# Fitting an antibody to an acidic, partly oily surface

How do you bind a surface where oily side chains sit among negative charges? Nonpolar groups favor burial, but a carboxylate gives up its water reluctantly unless it finds a positive charge or a hydrogen bond donor. This site on a phosphopantetheine-binding protein from Rhodobacter sp. NTK016B presents both kinds of chemistry.

Target sequence: MADDDTLARCIALIEREVPRLAGEVTPDLVFADHDLDSLDLMVFAVEAEDAFDVLIPDSALNAITTPRGLAEAVDAALRRQLGAQPA

The binder is an antibody Fv, made of the variable domains of a heavy chain (HC) and a light chain (LC).

Starting design: VH: QVQLQESGPGLVKPSETLSVTCTVSGGSSEGRKLIEGWIRQPPGKGLEWIGSIFLRVKKYYNPSLKSRVTISVDTSKNQFSLKLSSVTAADTAVYYCARFSIGRAKLGGKKKREIEEHWGQGTLVTVSS VL: DIQMTQSPSTLSASVGDSVTITCRASQSIRHYLAWYQQKPGKAPKLLIYKTSILLSGVPSRFSGSGSGTEFTLTISSLQPDDFATYYCQQHRSRRKTFGQGTKLEIK

In silico complex, binder last:
């Protein structure tokens, strides 16, 4: 389940990368319906990995179609780093 | 310095399967997002895209070739391969592999988006009896 | 499927000239257009993707523009190294289509 902060930050980075959509990116916006394709998703992924200092598996990226999907992949990557393993 | 090299039989009989393997060496793909693909060029003619693999998982093929094409990845060997079945003389061409990648490079504390594309030198495959 | 048509097929020019090569798509590809350079006996080299973004190491005399169905590659102040065949390629929707090529020859 995506943290609201992660989702807000993913939306912000998408809007920075696609200025024509500024203020219009919703959590369930379907990328393909707004002229965004796999190349754009690859850019979003590179920027998100940098912003959150995580690595998102390629298999997870291939399933992403919305900003919420990206945020969920980021949260899953964060949990693997911080909370998925016993201290 | 990423390098791509095609390998495979240079001569294939009609009706058989053409097979080419691309071996990737040099550099690091860690953290990079990849599109790996196959392109061919009949002698003296233009370029024709055969197919691509996005993010090492999702495959897309040229509709005119789709029924005959298989593209695969062997990540343990840093290889991706092309098979084209039921070949005819029309499939005689130079076969190229290529990799497009997006990443960020850390340089002096500042990260910049880095985009690269590398091609193999190409290998001629002749379909002849 | 999306067809890409280049014009002219052959272009003669002199060192120092500026030239423009046109690429037209059969349907909108928005901004998803790449330009490649190919010299005889060599693999193609990507110059520009997403209409106007130059790859690292590509001289600034190369520029791309356009949107939708009409795109151009402009090479200003031609150098001897620029005489080659140029291909456009649409890369919208995960499928790729090359134009037929434009051969740029020295006059």

Residues are numbered sequentially along each chain, not by an antibody convention. All structures and outcomes here are computed rather than measured, so real binding may differ.

At the start, the HC loops cover the target's nonpolar Leu39, Met42, Val46 and Leu61, while lysines and arginines from both chains pair with nearby acids. Each candidate makes one substitution in the best design so far, and only improvements are carried forward.

## The HC CDR2 and LC CDR1 loops

How would you describe the impact of HC L55F on binding? Negligible, the prediction says. HC Leu55 rests against target Met42, Asp58 and Asn62, and phenylalanine keeps these neighbors while adding Leu61. Elsewhere, LC His31 gains a hydrogen bond to target Asp35, but other contacts go, including LC Arg92's salt bridge to that acid. The changes may cancel, and leucine stays.

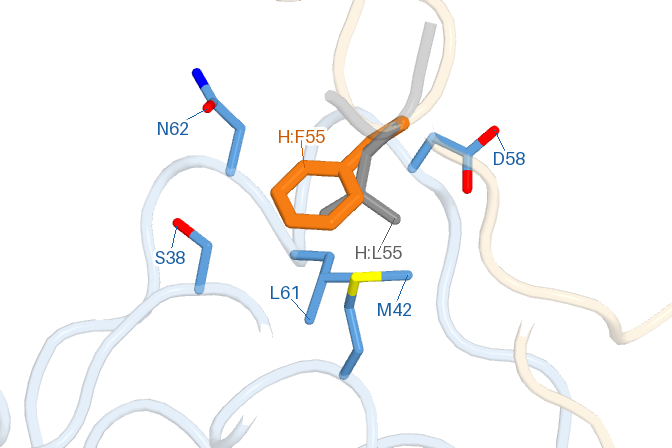
HC L55F beside target Ser38, Met42, Asp58, Leu61 and Asn62, with the old side chain gray, the new one orange and target residues blue. Only one of the repeated predictions is pictured each time, with dashes for its possible hydrogen bonds; the description keeps to bonds found in a majority of the models.

Can LC Y32N out-bind the best design so far? No, it is predicted to tie. The tyrosine lies against target Asp37 and Asp40, hydrogen bonding to Asp40 and the Asp35 backbone. The smaller asparagine bonds only to Asp35, which suggests that a neutral polar group can serve here without the ring.

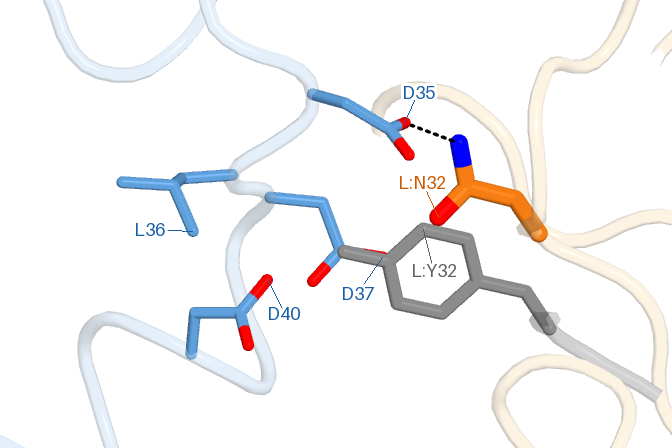
LC Y32N with target Asp35, Leu36, Asp37 and Asp40.

Does the HC F54L candidate bind less or more avidly than the best design so far? About equally, as modelled. Both side chains lean on target Ser38, so that contact seems not to need an aromatic ring. Some packing is lost elsewhere at no evident cost.

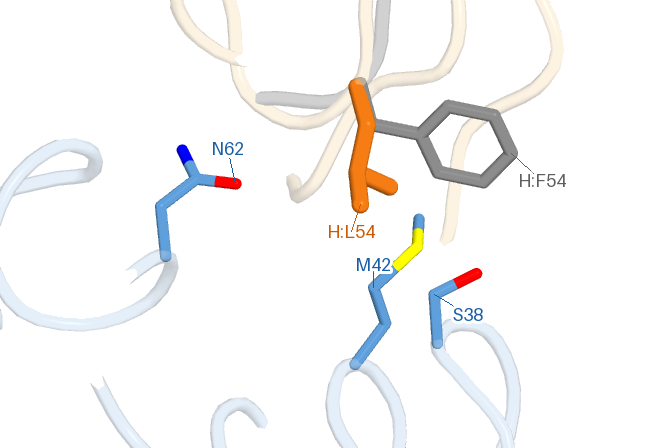
HC F54L near target Ser38, Met42 and Asn62.

Is binding worse or better with LC Y32D? Worse, by prediction. The tyrosine's hydrogen bonds and packing give way to a negative charge close to target Asp37. Since the similarly sized asparagine is tolerated, repulsion is a likelier cause than the missing ring.

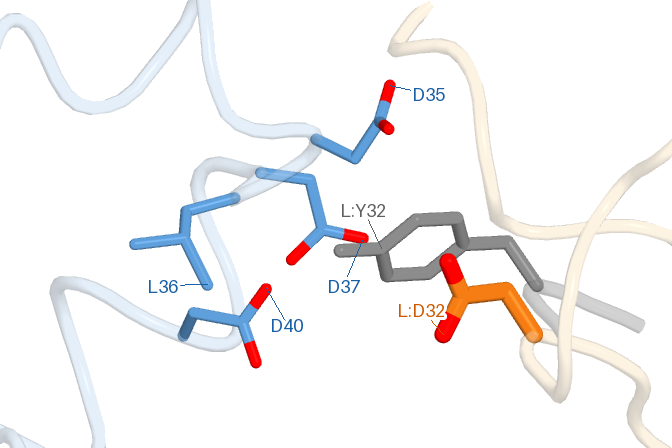
LC Y32D with target Asp35, Leu36, Asp37 and Asp40.

## The CDR3 loops of both chains

Gain, loss or no change from HC I102F? A large predicted loss. Like isoleucine, phenylalanine touches target Met42 and Val46, but the binder shifts. HC Arg104 loses its salt bridge to target Glu47, and LC Tyr32 lets go of target Asp40. The ring probably fits this spot only by displacing other parts of the interface.

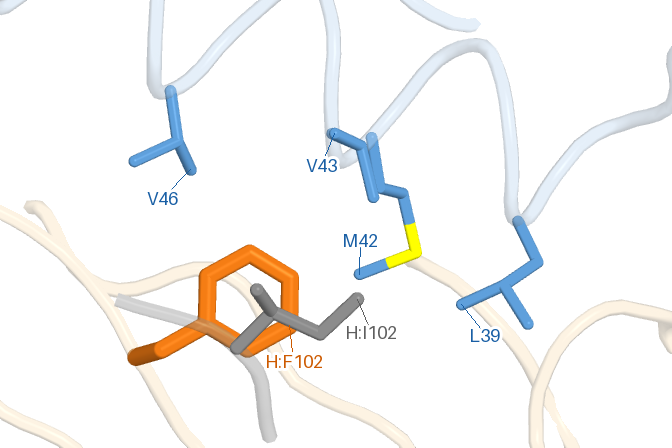
HC I102F among target Leu39, Met42, Val43 and Val46.

What impact would you expect from LC R94N? A positive one, according to the model. The arginine only grazes target Ser38. Asparagine hydrogen bonds to both the side chain and the backbone of Ser38, while its own backbone bonds to target Asp37. A short amide seems better matched to these nearby polar groups than a long, flexible cation. This candidate becomes the best design so far.

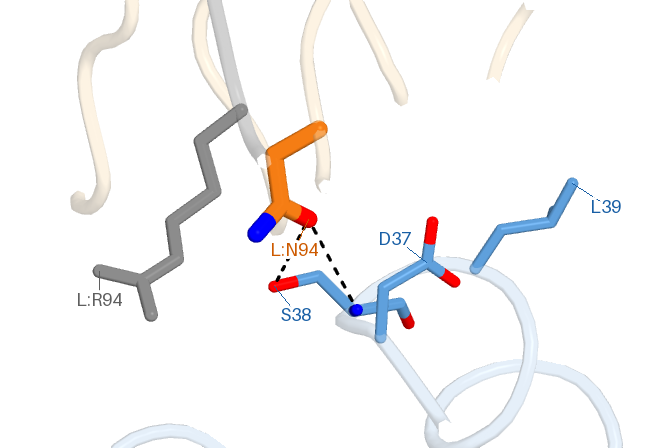
LC R94N beside target Asp37, Ser38 and Leu39.

## The HC loops around target Met42 and Val46

Can HC K33E out-bind the best design so far? No, it is predicted to fall far short. In the current model, the lysine lies along target Met42 and Leu61, forms salt bridges with Glu49 and Asp58, and hydrogen bonds to the Ile56 backbone. Glutamate retains only a faint touch on Met42, and HC Phe100 also leaves target Leu39. Lost packing and an acid placed among acids may both contribute.

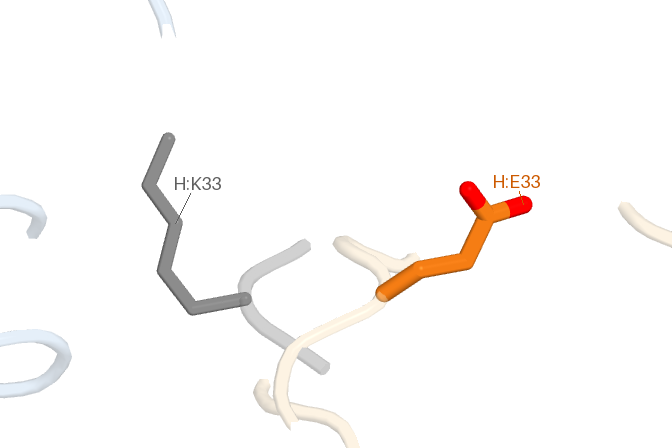
HC K33E, with the old binder laid onto the new pose and no target residue close enough to draw.

Would you say HC G103L binds less or more avidly? Equally, as far as the prediction can tell. Leucine, like glycine, hardly reaches target Val46. Its neighbor HC Arg104 trades contacts with target Val46 and Glu47 for Glu49 and the Val54 backbone, with no apparent net benefit.

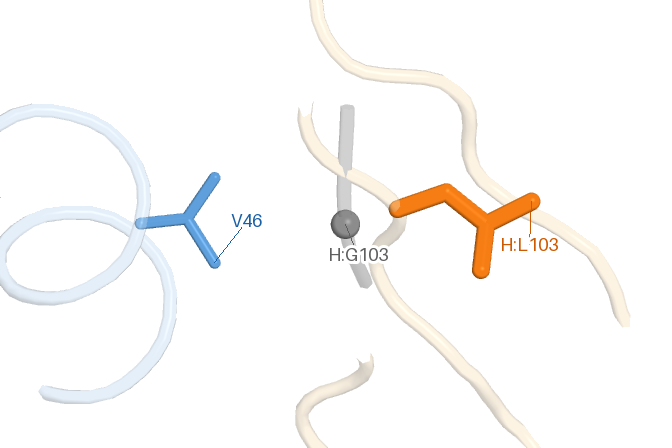
HC G103L near target Val46.

Is binding worse or better with HC G31D? Neither; it is computed to be about the same. Glycine skims target Glu49 and Leu55, and aspartate skims only the latter. This position is probably too peripheral for the new charge to matter.

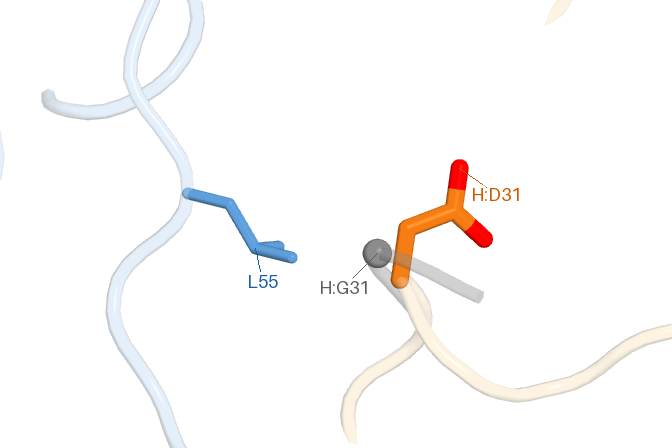
HC G31D near target Leu55.

Gain, loss or no change from HC L34Y? No appreciable change is predicted. Either side chain makes only marginal contact with target Met42, so the larger ring has little to grip. A new contact between HC Glu30 and target Leu55 brings no clear advantage.

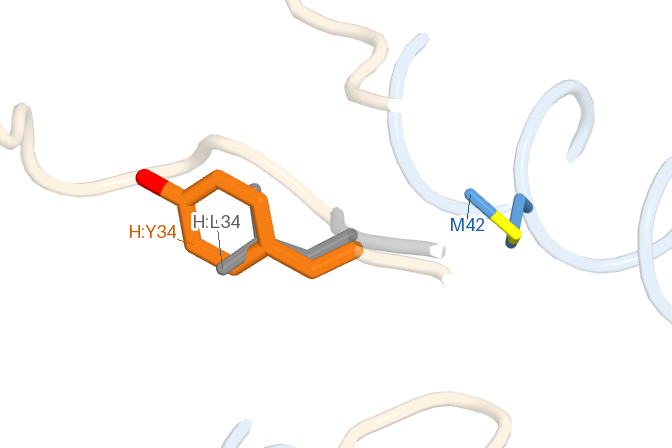
HC L34Y with target Met42.

How would you describe the impact of HC L55I? Most likely negligible, going by the model. At this stage the leucine nestles against target Met42, Asp58, Leu61 and Asn62, and isoleucine does the same. A backbone hydrogen bond to Asn62 and HC Arg104's salt bridge to target Glu47 disappear, while HC Tyr60 gains a hydrogen bond to target Ser38. Together with the phenylalanine result, this suggests a position that accepts several nonpolar shapes.

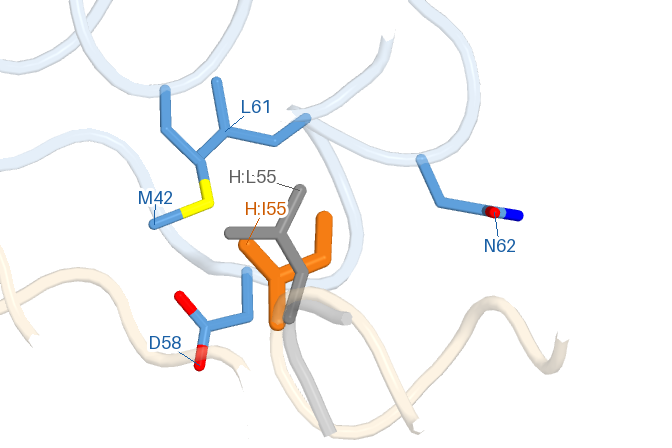
HC L55I against target Met42, Asp58, Leu61 and Asn62.

## The target's acidic rim

Can HC R113L out-bind the best design so far? Yes, the prediction says it can. Arginine forms salt bridges with target Glu17 and Glu47, whereas leucine settles against Val46 and Glu47. Other charges find new partners: LC Lys50 picks up target Glu17, and HC Arg104 moves from target Val46 and Glu47 to touch Glu49 and pair with Asp53.

Exposed salt bridges often contribute little because water already serves both partners well. The gain may therefore come from extra nonpolar cover, from the rearranged charges, or from both. HC R113L joins LC R94N in the best design so far.

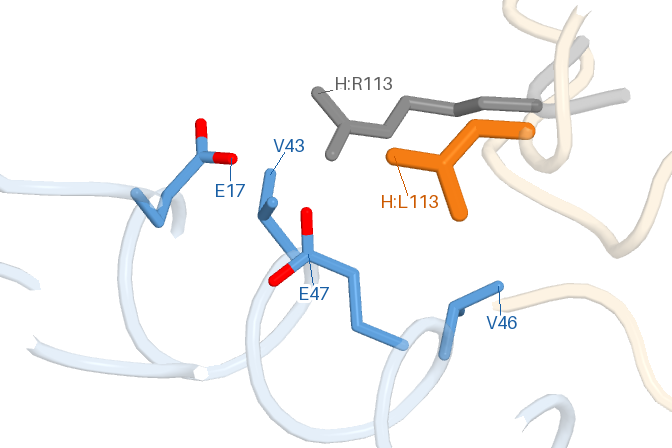
HC R113L with target Glu17, Val43, Val46 and Glu47.

Does LC R92K make the binder less or more avid? It is expected to be equally avid. Lysine reproduces the arginine's salt bridge with target Asp35, so either positive group appears adequate. Arginine stays.

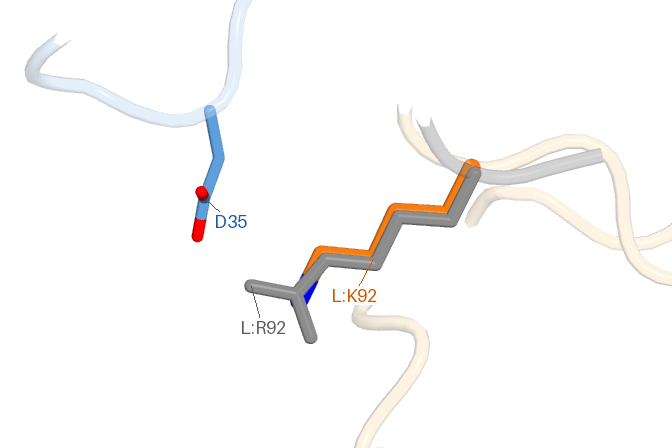
LC R92K beside target Asp35.

## The target's nonpolar patch and its border

Is binding worse or better with HC K33A? Far worse, in the prediction. Alanine makes no lasting contact with the target, giving up the lysine's packing against Met42 and Leu61 along with its polar links to Glu49, Asp58 and Ile56. HC Arg104 also exchanges its salt bridges to target Asp50 and Asp53 for one to Glu49. No negative charge is introduced, so simply emptying this space seems costly.

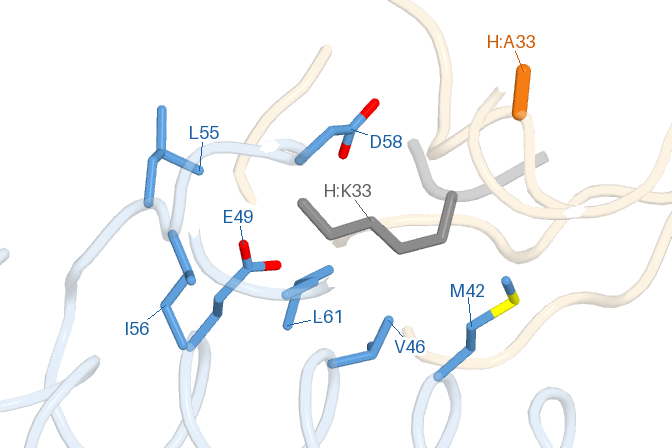
HC K33A amid target Met42, Val46, Glu49, Ile56, Asp58 and Leu61.

Gain, loss or no change from HC K33L? Essentially no change, as computed. Leucine lacks the lysine's salt bridges and hydrogen bond but still presses against target Met42 and Leu61. Alanine and glutamate both lose that packing, so the lysine's hydrocarbon stem may matter more than its charged tip. New contacts from HC Phe54 to target Leu41 and Met42 could also compensate. Lysine is retained.

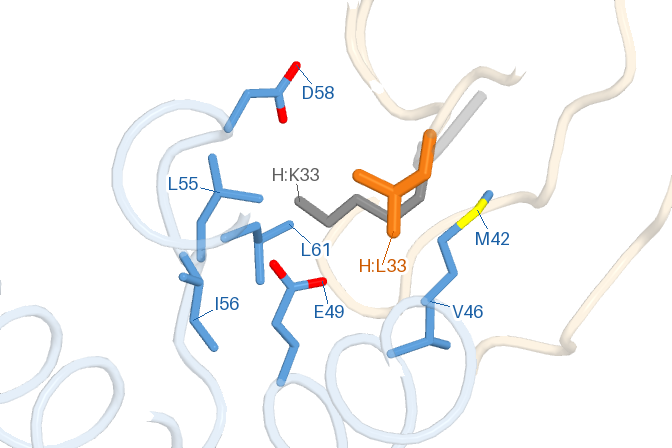
HC K33L amid target Met42, Val46, Glu49, Ile56, Asp58 and Leu61.

How would you judge the impact of HC I102Y? Negative, by the model's estimate. Isoleucine covers target Met42 and Val46, while tyrosine covers Val43 and Val46 and hydrogen bonds to Glu47. Surrounding contacts reshuffle, and LC Lys50 loses its salt bridge to target Glu17. As with phenylalanine, the ring appears to disturb its neighbors, and the new hydrogen bond does not seem to repay that cost.

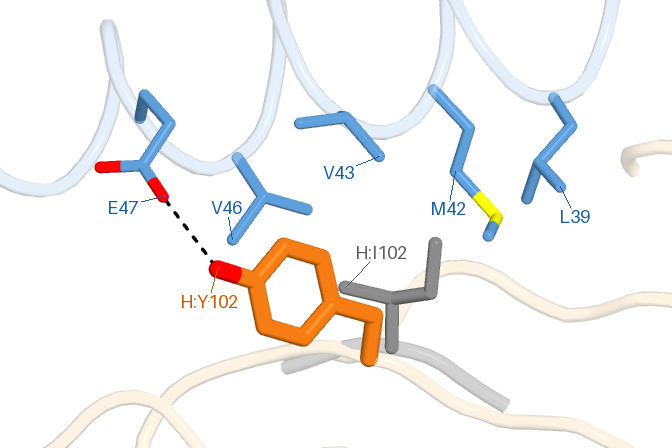
HC I102Y with target Leu39, Met42, Val43, Val46 and Glu47.

Can HC Y60H out-bind the best design so far? No, the two are predicted to be level. Tyrosine and histidine each just brush target Ser38, so there is probably little to gain or lose in the exchange.

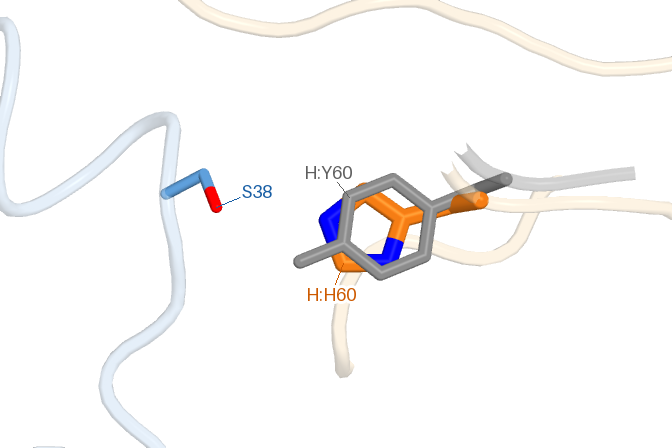
HC Y60H near target Ser38.

Would you expect HC I102R to bind less or more avidly? Far less avidly, by prediction. Whereas isoleucine sits on target Met42 and Val46, the arginine candidate cannot be placed reliably on the target, so no contacts can explain the result. A long, charged side chain plausibly suits this nonpolar spot poorly.

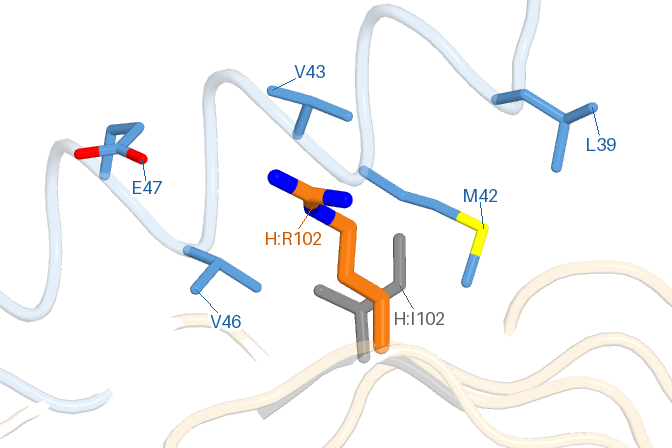
HC I102R with target Leu39, Met42, Val43, Val46 and Glu47.

## The whole interface

The best design overall carries LC R94N + HC R113L. It is predicted to bind better than the starting design, and its interface is modelled with confidence.

Final design: VH: QVQLQESGPGLVKPSETLSVTCTVSGGSSEGRKLIEGWIRQPPGKGLEWIGSIFLRVKKYYNPSLKSRVTISVDTSKNQFSLKLSSVTAADTAVYYCARFSIGRAKLGGKKKLEIEEHWGQGTLVTVSS VL: DIQMTQSPSTLSASVGDSVTITCRASQSIRHYLAWYQQKPGKAPKLLIYKTSILLSGVPSRFSGSGSGTEFTLTISSLQPDDFATYYCQQHRSNRKTFGQGTKLEIK

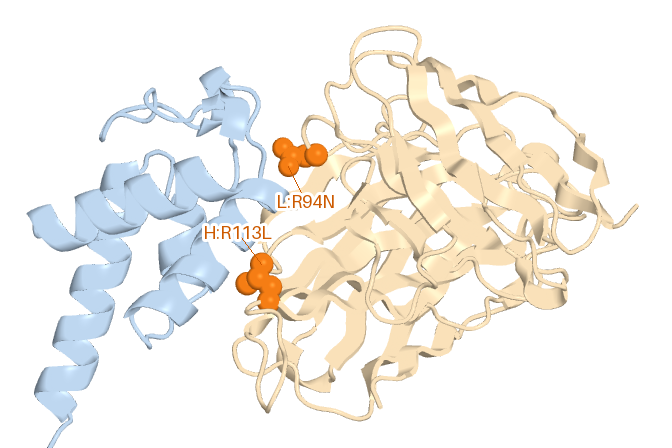
The whole final complex, with the target pale blue, the binder pale orange and the side chains changed by LC R94N + HC R113L as orange spheres.

So what does this target want from a binder? The predictions favor closely fitted aliphatic cover over its Met42, Val46 and Leu61. At HC position 102, isoleucine fares better than phenylalanine, tyrosine or arginine. HC position 33 appears to need enough hydrocarbon to reach target Met42 and Leu61, which lysine and leucine both supply. Leucine at HC position 113 extends the cover, while HC position 55 accepts leucine, isoleucine or phenylalanine.

Along the target's polar stretch from Asp35 to Ser38, the predictions favor neutral hydrogen bonding partners: asparagine at LC position 94, and tyrosine or asparagine at LC position 32. Positive residues such as HC Arg104 and LC Lys50 meet the surrounding acids, though neither is tested by substitution, and LC position 92 takes arginine or lysine alike.

The predictions argue against rings or arginine at HC position 102, a very short side chain at HC position 33, and acids at HC position 33 or LC position 32. Even on this acidic target, they suggest that a well-fitted nonpolar side chain can match or beat one that makes salt bridges.